Exploring mutations in a minibinder for a DUF1540 protein

The starting design is a 67-residue minibinder with three helices, set against a DUF1540 domain-containing protein from Lachnospiraceae.

Target: MPLLDCNVVECQHNDSNLCSKSNICVGGEQACSSDCTCCDSFQEKRLDSYSSSTGEASRPTSVTCEATNCAYNEKQLCAANQIGINGHNANAAEQTQCATFKPR

Starting design: NVVVDAEFEAFMRKAHRELGAQSRELQRRNARRMTSKFLLKLQGRAPSPAETERHARVVLAFIRANQ

This is the structural model for those sequences.
Amino acid sequence: MPLLDCNVVECQHNDSNLCSKSNICVGGEQACSSDCTCCDSFQEKRLDSYSSSTGEASRPTSVTCEATNCAYNEKQLCAANQIGINGHNANAAEQTQCATFKPR
Amino acid sequence: NVVVDAEFEAFMRKAHRELGAQSRELQRRNARRMTSKFLLKLQGRAPSPAETERHARVVLAFIRANQ
Repeated sequence: MPLLDCNVVECQHNDSNLCSKSNICVGGEQACSSDCTCCDSFQEKRLDSYSSSTGEASRPTSVTCEATNCAYNEKQLCAANQIGINGHNANAAEQTQCATFKPR
Repeated sequence: NVVVDAEFEAFMRKAHRELGAQSRELQRRNARRMTSKFLLKLQGRAPSPAETERHARVVLAFIRANQ
């Protein structure tokens, strides 16, 4: 399981640049670059939502990934040692991306 | 509604290079993702869904006209 770092502070699951979900889904079927990828587990924070502490934020995160063209993709699981999810100011999943994507 | 300046044209050429061989459904999906990120970077704020849709449609038309 990769160590996950996420700068999408707008996500309900983000806690100090870690993710409170034990598994995330990265979209990007046939992606040729990070721009075609996204975190499909993104959920925008709402003013009336409770804290993200409902899940335990952890560095190791299971990453399911549709981007089979990524060098780290092994049977739709991410085998990278570390990954970064980027998306400053995102308010939708399509504005996030896997910054670690590497075309084969 | 959509201004095609040099920066947007360069973006559309990038999208054509990256998406041109994909199925029509994947082109639509991936063009929207790329366009939303492009607009966010250009404007410094998240685009509205309608703004993204308007721009993505122009990008798709460009890709399909140049296949």

Every structure and outcome here comes from a computer model of the interface, and none from an experiment.

The binder's second helix makes most of the contacts. Its L26 and N30 lie against the target's E29, Q30 and C36, while R33 and M34 gather around target D35, C36 and C38. Binder K37 hydrogen bonds to the backbone of target D35, T37, E94 and T96, and R32, S36 and L40 meet target E94 and Q95. From the first helix, K14 forms a salt bridge with target D35 and E18 hydrogen bonds to target S33. In the binder's loops, Q22 bonds to the backbone of target Q30 and A46 rests on target N91.

Each trial mutates the running best, initially this design, and is compared with it.

Q: In trial 1, does L19S hurt or help predicted binding?

A: It hurts badly. L19, in the binder's first helix, only brushes target C36, and serine makes no lasting contact. So faint a contact hardly explains the loss; leucine may also support the binder's own fold. The starting design stays.

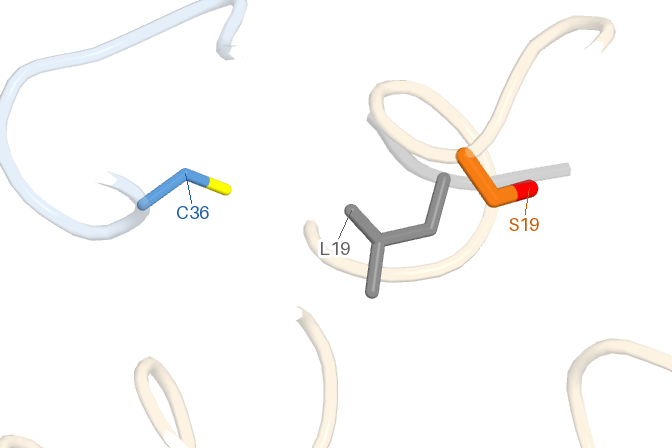
L19S beside target C36, with the old side chain gray, the new one orange and target residues blue. These views use one predicted model apiece and draw its polar contacts as dashes; the text follows the consensus of the predictions, so the two can differ.

Q: Do M34L and L40Q, in trial 2, do anything to binding?

A: Yes, they are predicted to weaken it greatly. On the second helix, L34 keeps methionine's contacts with target D35 and C36. Q40 leaves target Q95 for H88, bonding to its backbone, and binder S36 loses its hydrogen bond to target E94. That rearrangement may be the cost, though neither mutation is tested alone. Both are dropped.

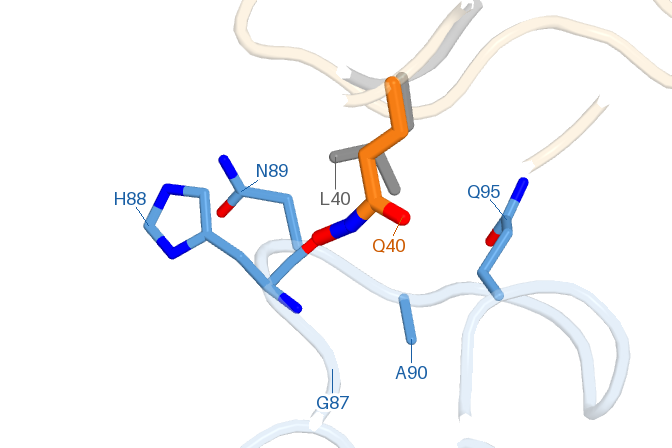
L40Q with target H88, N89 and Q95.

Q: Gain, loss or no change from H16L and K41R in trial 3?

A: A predicted gain. Position 16, in the first helix, has no steady hold on the target with either residue. Neither does K41 in the second helix, but R41 forms a salt bridge with target D35. Arginine's reach and broad charged tip plausibly help, although H16L could contribute. Both join the running best.

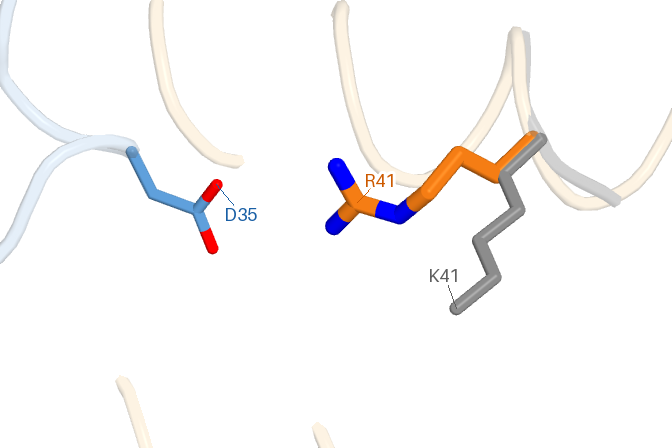
K41R with target D35.

Q: Does trial 4, L19E with P47G, strengthen binding?

A: No, predicted binding gets far weaker, and the model cannot place the binder reliably. Binder L19 grazed target C36, and the loop residue P47 grazed target Q95. A charge in place of leucine, or a more flexible loop, might unsettle the fold. Neither is kept.

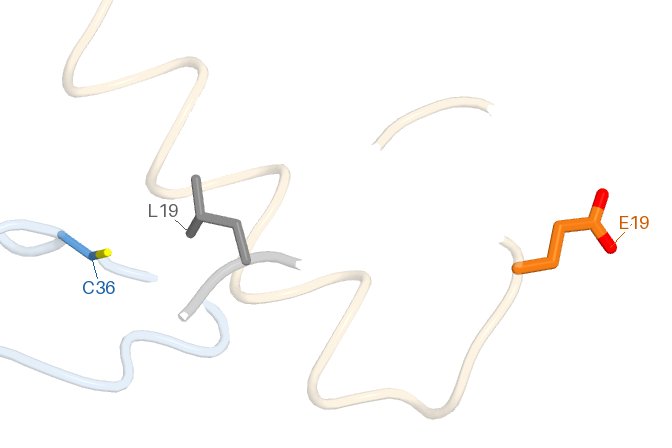
L19E near target C36, with the variant laid onto the earlier design's pose.

Q: Do G44S and T52Y, in trial 5, reduce affinity?

A: Yes, predicted affinity falls sharply, leaving no dependable binding arrangement. The binder's loop residue G44 lightly touched target N89, as T52 in the third helix did target E94. Both replacements are larger, so crowding or loop strain is possible. The running best stands.

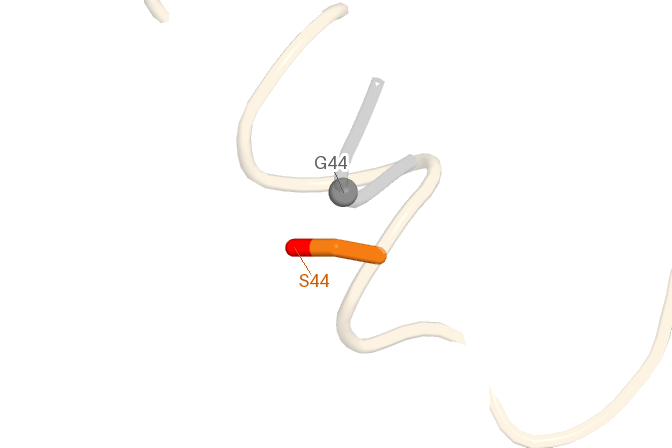
G44S, with no target residue close enough to be drawn.

Q: In trial 6, do R33Q and L40E hurt or help?

A: They hurt predicted binding severely, and the binder's position becomes uncertain. R33 bonded to the backbone of target C36 and lay against C38 and E94, while L40 leaned on target Q95. Removing a positive charge and adding a negative one probably suits this acidic surface poorly. Both are discarded.

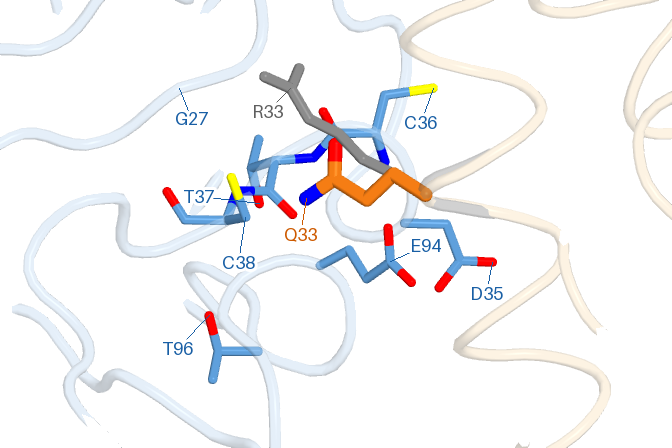
R33Q near target C36, C38 and E94, with the variant laid onto the earlier design's pose.

Q: Do K37P and R41K, in trial 7, have any effect on binding?

A: Yes, they weaken it greatly in the prediction, which finds no convincing complex. Proline cannot supply K37's hydrogen bonds to the target backbone, and it tends to break helices. R41K also removes the arginine that paired with target D35. Proline is the likelier cause, since the starting design docks with K41. Neither is kept.

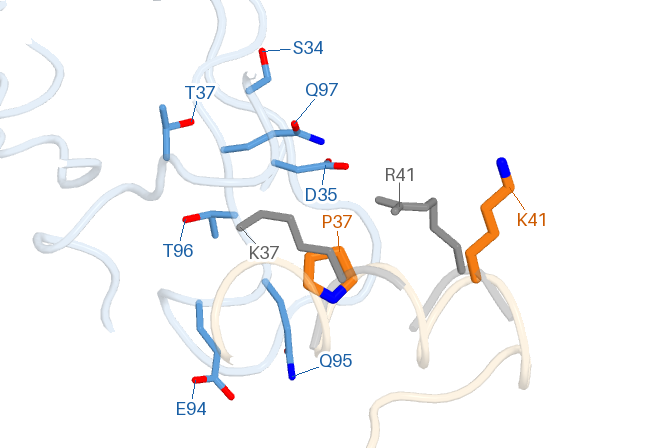
K37P and R41K near target D35, T37, E94 and T96, with the variant laid onto the earlier design's pose.

Q: Gain, loss or no change from N30H in trial 8?

A: A computed gain. On the second helix, histidine preserves asparagine's hydrogen bond to the backbone of target E29 and its contact with target C36. Binder K37 also comes to rest against target T96. The ring may fill the site better while still offering a hydrogen bond. H30 is carried forward.

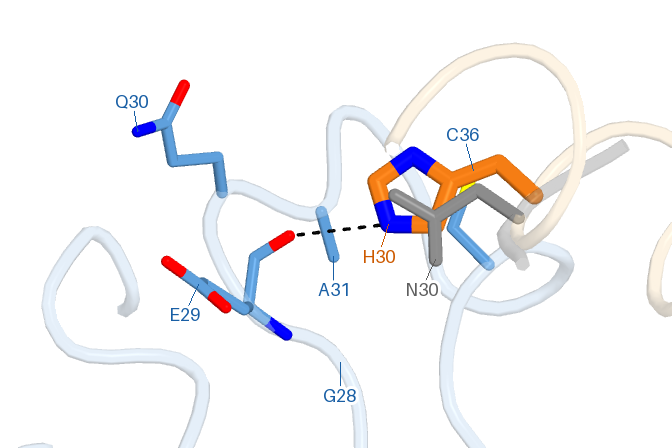
N30H with target G28, E29 and C36.

Q: Does H30M, in trial 9, strengthen binding?

A: No, modelled binding gets much weaker. Methionine touches target G28 and C36 but cannot donate the hydrogen bond to target E29. Binder Q22 also loses its bond to target Q30, and L26 its contact with target E29. A polar anchor here seems to hold the neighbouring stretch in place. H30 stays.

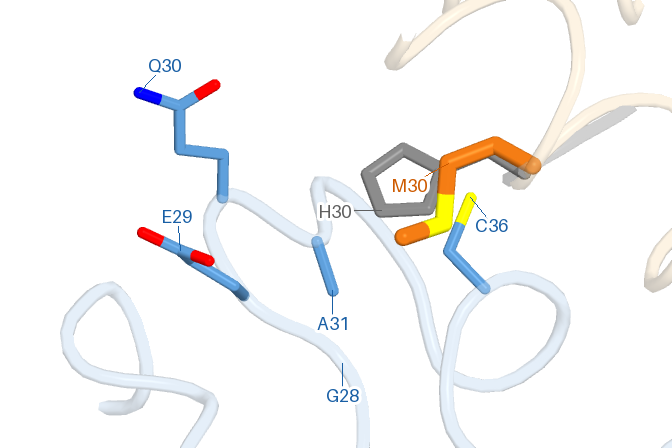
H30M with target G28, E29 and C36.

Q: Do E18Q and M34I, in trial 10, reduce affinity?

A: Yes, predicted affinity drops. Binder Q18 keeps the hydrogen bond to target S33, adds one to D35 and touches C32. I34 meets target D35 and C36 as methionine did. These contacts do not explain the decline, though branched isoleucine may fit the helix less well. Both are dropped.

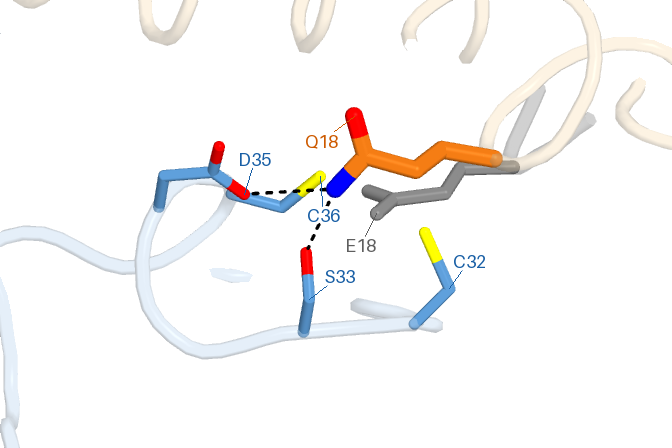
E18Q with target C32, S33 and D35.

Q: In trial 11, do E18D and Q22R hurt or help?

A: They hurt predicted binding. The shorter D18 touches target C32 but misses the hydrogen bond to S33. R22 only skims target Q30 and C32, giving up glutamine's bond. Binder H30 picks up target G28, while L26 slips off target E29. The lost bonds may outweigh the new contacts. The running best is unchanged.

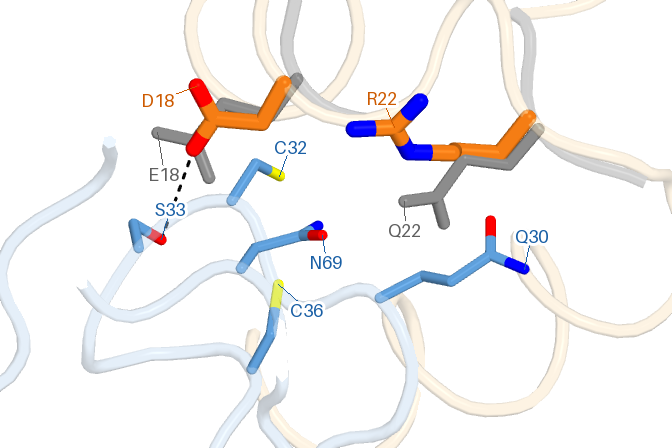
E18D and Q22R with target Q30, C32 and S33.

Q: Do H30N and R45G, in trial 12, do anything to binding?

A: Yes, they weaken modelled binding greatly. Binder N30 retains the contacts with target E29 and C36, and loop position 45 has no stable target contact before or after, so contacts offer little explanation. Undoing trial 8 probably costs something, and glycine may loosen the loop. Neither is kept.

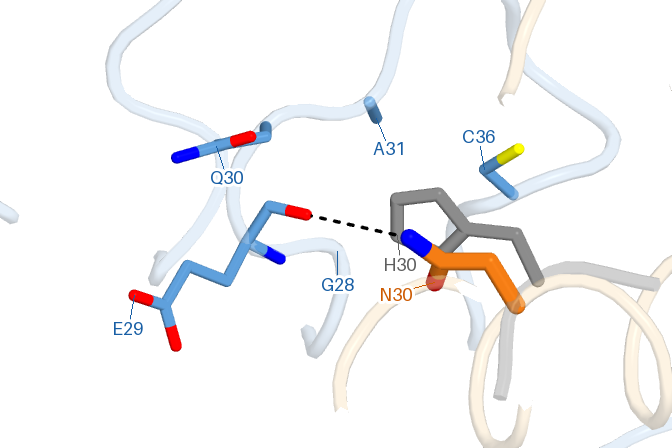
H30N with target G28, E29 and C36.

Q: Gain, loss or no change from L19Q and Q22R in trial 13?

A: A large predicted loss. Binder Q19 grazes target C32 instead of C36. R22 lies against target Q30 and bonds to it through its own backbone, and K37 gains contact with target E94. However, binder H30 loses its hold on target E29 and C36, and binder R29 its salt bridge with target E29. Replacing L19 may shift this whole region. Both are dropped.

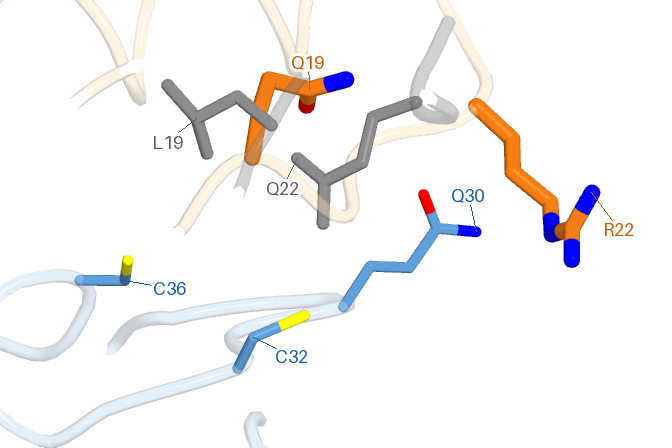
Q22R and L19Q with target Q30, C32 and C36.

Q: Does trial 14, L26I with A46E, strengthen binding?

A: No, it is predicted to be far weaker, with no trustworthy placement of the binder. L26 lay against target E29 and Q30, and A46 against target N91. Isoleucine changes the shape of one contact, and glutamate brings bulk and charge to the other; either could be responsible. The running best holds.

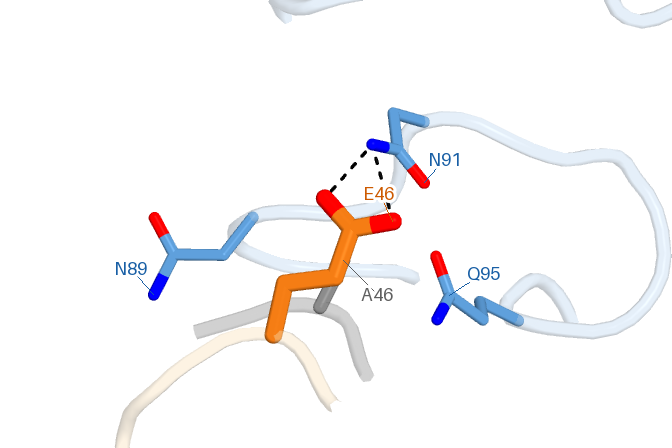
A46E with target N89, N91 and Q95.

Q: Does Q22M, in trial 15, reduce affinity?

A: No, predicted affinity stays about the same. Methionine trades the hydrogen bond to target Q30 for packing against it. Binder H30 adds contact with target G28 and a bond to the backbone of C36, and K37 touches target E94. The exchanges appear to balance, and the mutation is not adopted.

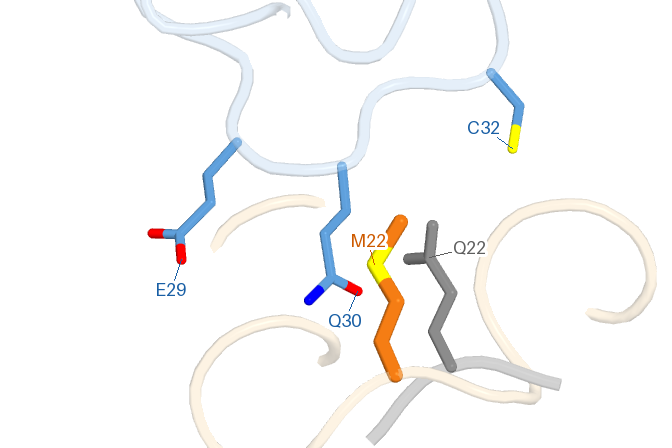
Q22M with target E29, Q30 and C32.

Q: In trial 16, does L42R hurt or help?

A: Neither, according to the prediction. This second-helix position makes no regular target contact as leucine or arginine, so the added charge apparently finds no partner. L42 stays.

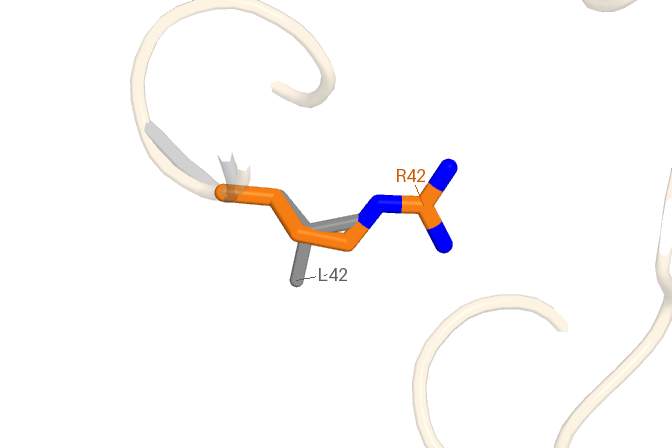
L42R, with no target residue close enough to be drawn.

Q: Do F11L and Q22M, in trial 17, have any effect on binding?

A: Yes, they strengthen predicted binding. M22 again rests on target Q30, and binder H30 again adds its contacts with target G28 and C36, while K37 leaves target T96. Position 11, in the first helix, has no steady target contact either way. Since Q22M alone is neutral, F11L seems to make the difference, perhaps through internal packing and perhaps only alongside M22. Both are carried forward.

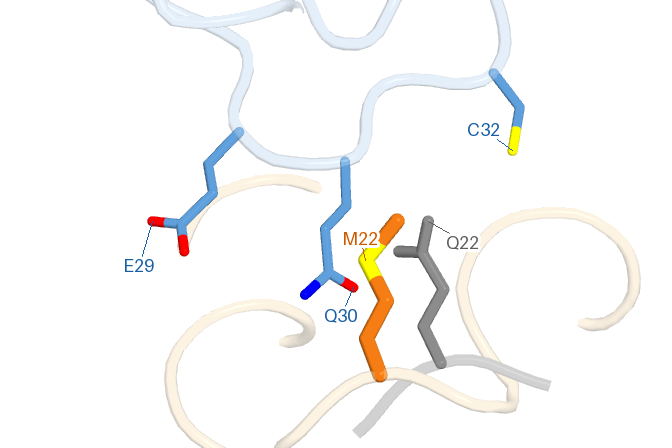
Q22M with target E29, Q30 and C32.

Q: Gain, loss or no change from S36D and T52E in trial 18?

A: A heavy predicted loss, with no reliable docking. Binder S36 hydrogen bonded to target E94 and Q95, and T52 just reached E94. Both mutations put negative charge near that glutamate, so repulsion is a reasonable explanation. Neither is kept.

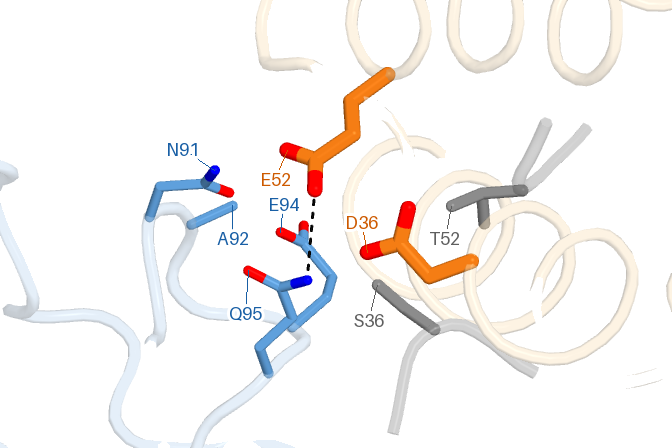
S36D and T52E with target E94 and Q95.

The overall best is the design from trial 17, carrying F11L, H16L, Q22M, N30H and K41R. It is predicted to bind far better than the start, with a confidently modelled interface.

Final design: NVVVDAEFEALMRKALRELGAMSRELQRRHARRMTSKFLLRLQGRAPSPAETERHARVVLAFIRANQ

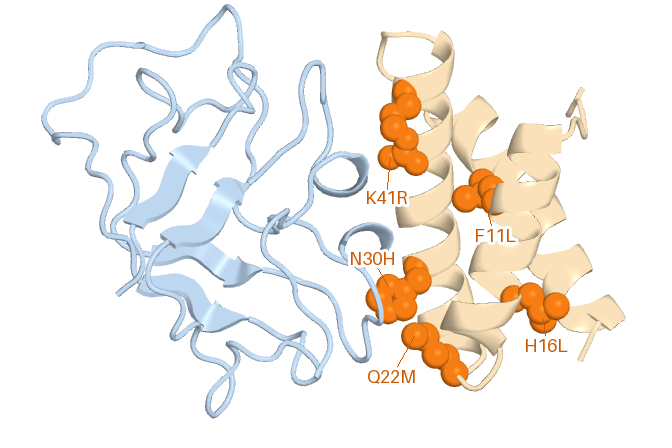
The whole final complex, with the target pale blue, the binder pale orange and side chains that differ from the start as orange spheres.

For this target, the predictions favor a helix that brings positive side chains to its acidic residues and hydrogen bond donors to its exposed backbone. Binder K14 and R41 pair with target D35, and R32 with target E94. Binder R33 and K37 reach backbone groups, and the small, neutral S36 bonds to target E94 and Q95. At binder position 30, histidine does best, combining packing with backbone hydrogen bonds at target E29 and C36.

Around that core, the predictions favor keeping binder E18 for target S33, nonpolar contacts from L26, M34, L40 and A46, and G44 beside target N89. Position 22 accepts glutamine or methionine, and the leucines at 11 and 16 arrive in improved designs without steady target contacts. They disfavor polar replacements for L19 and methionine at 30. On the evidence of paired mutations only, they also argue against acidic residues near target E94 and Q95, proline in the binding helix, and new glycines in the loop that follows it.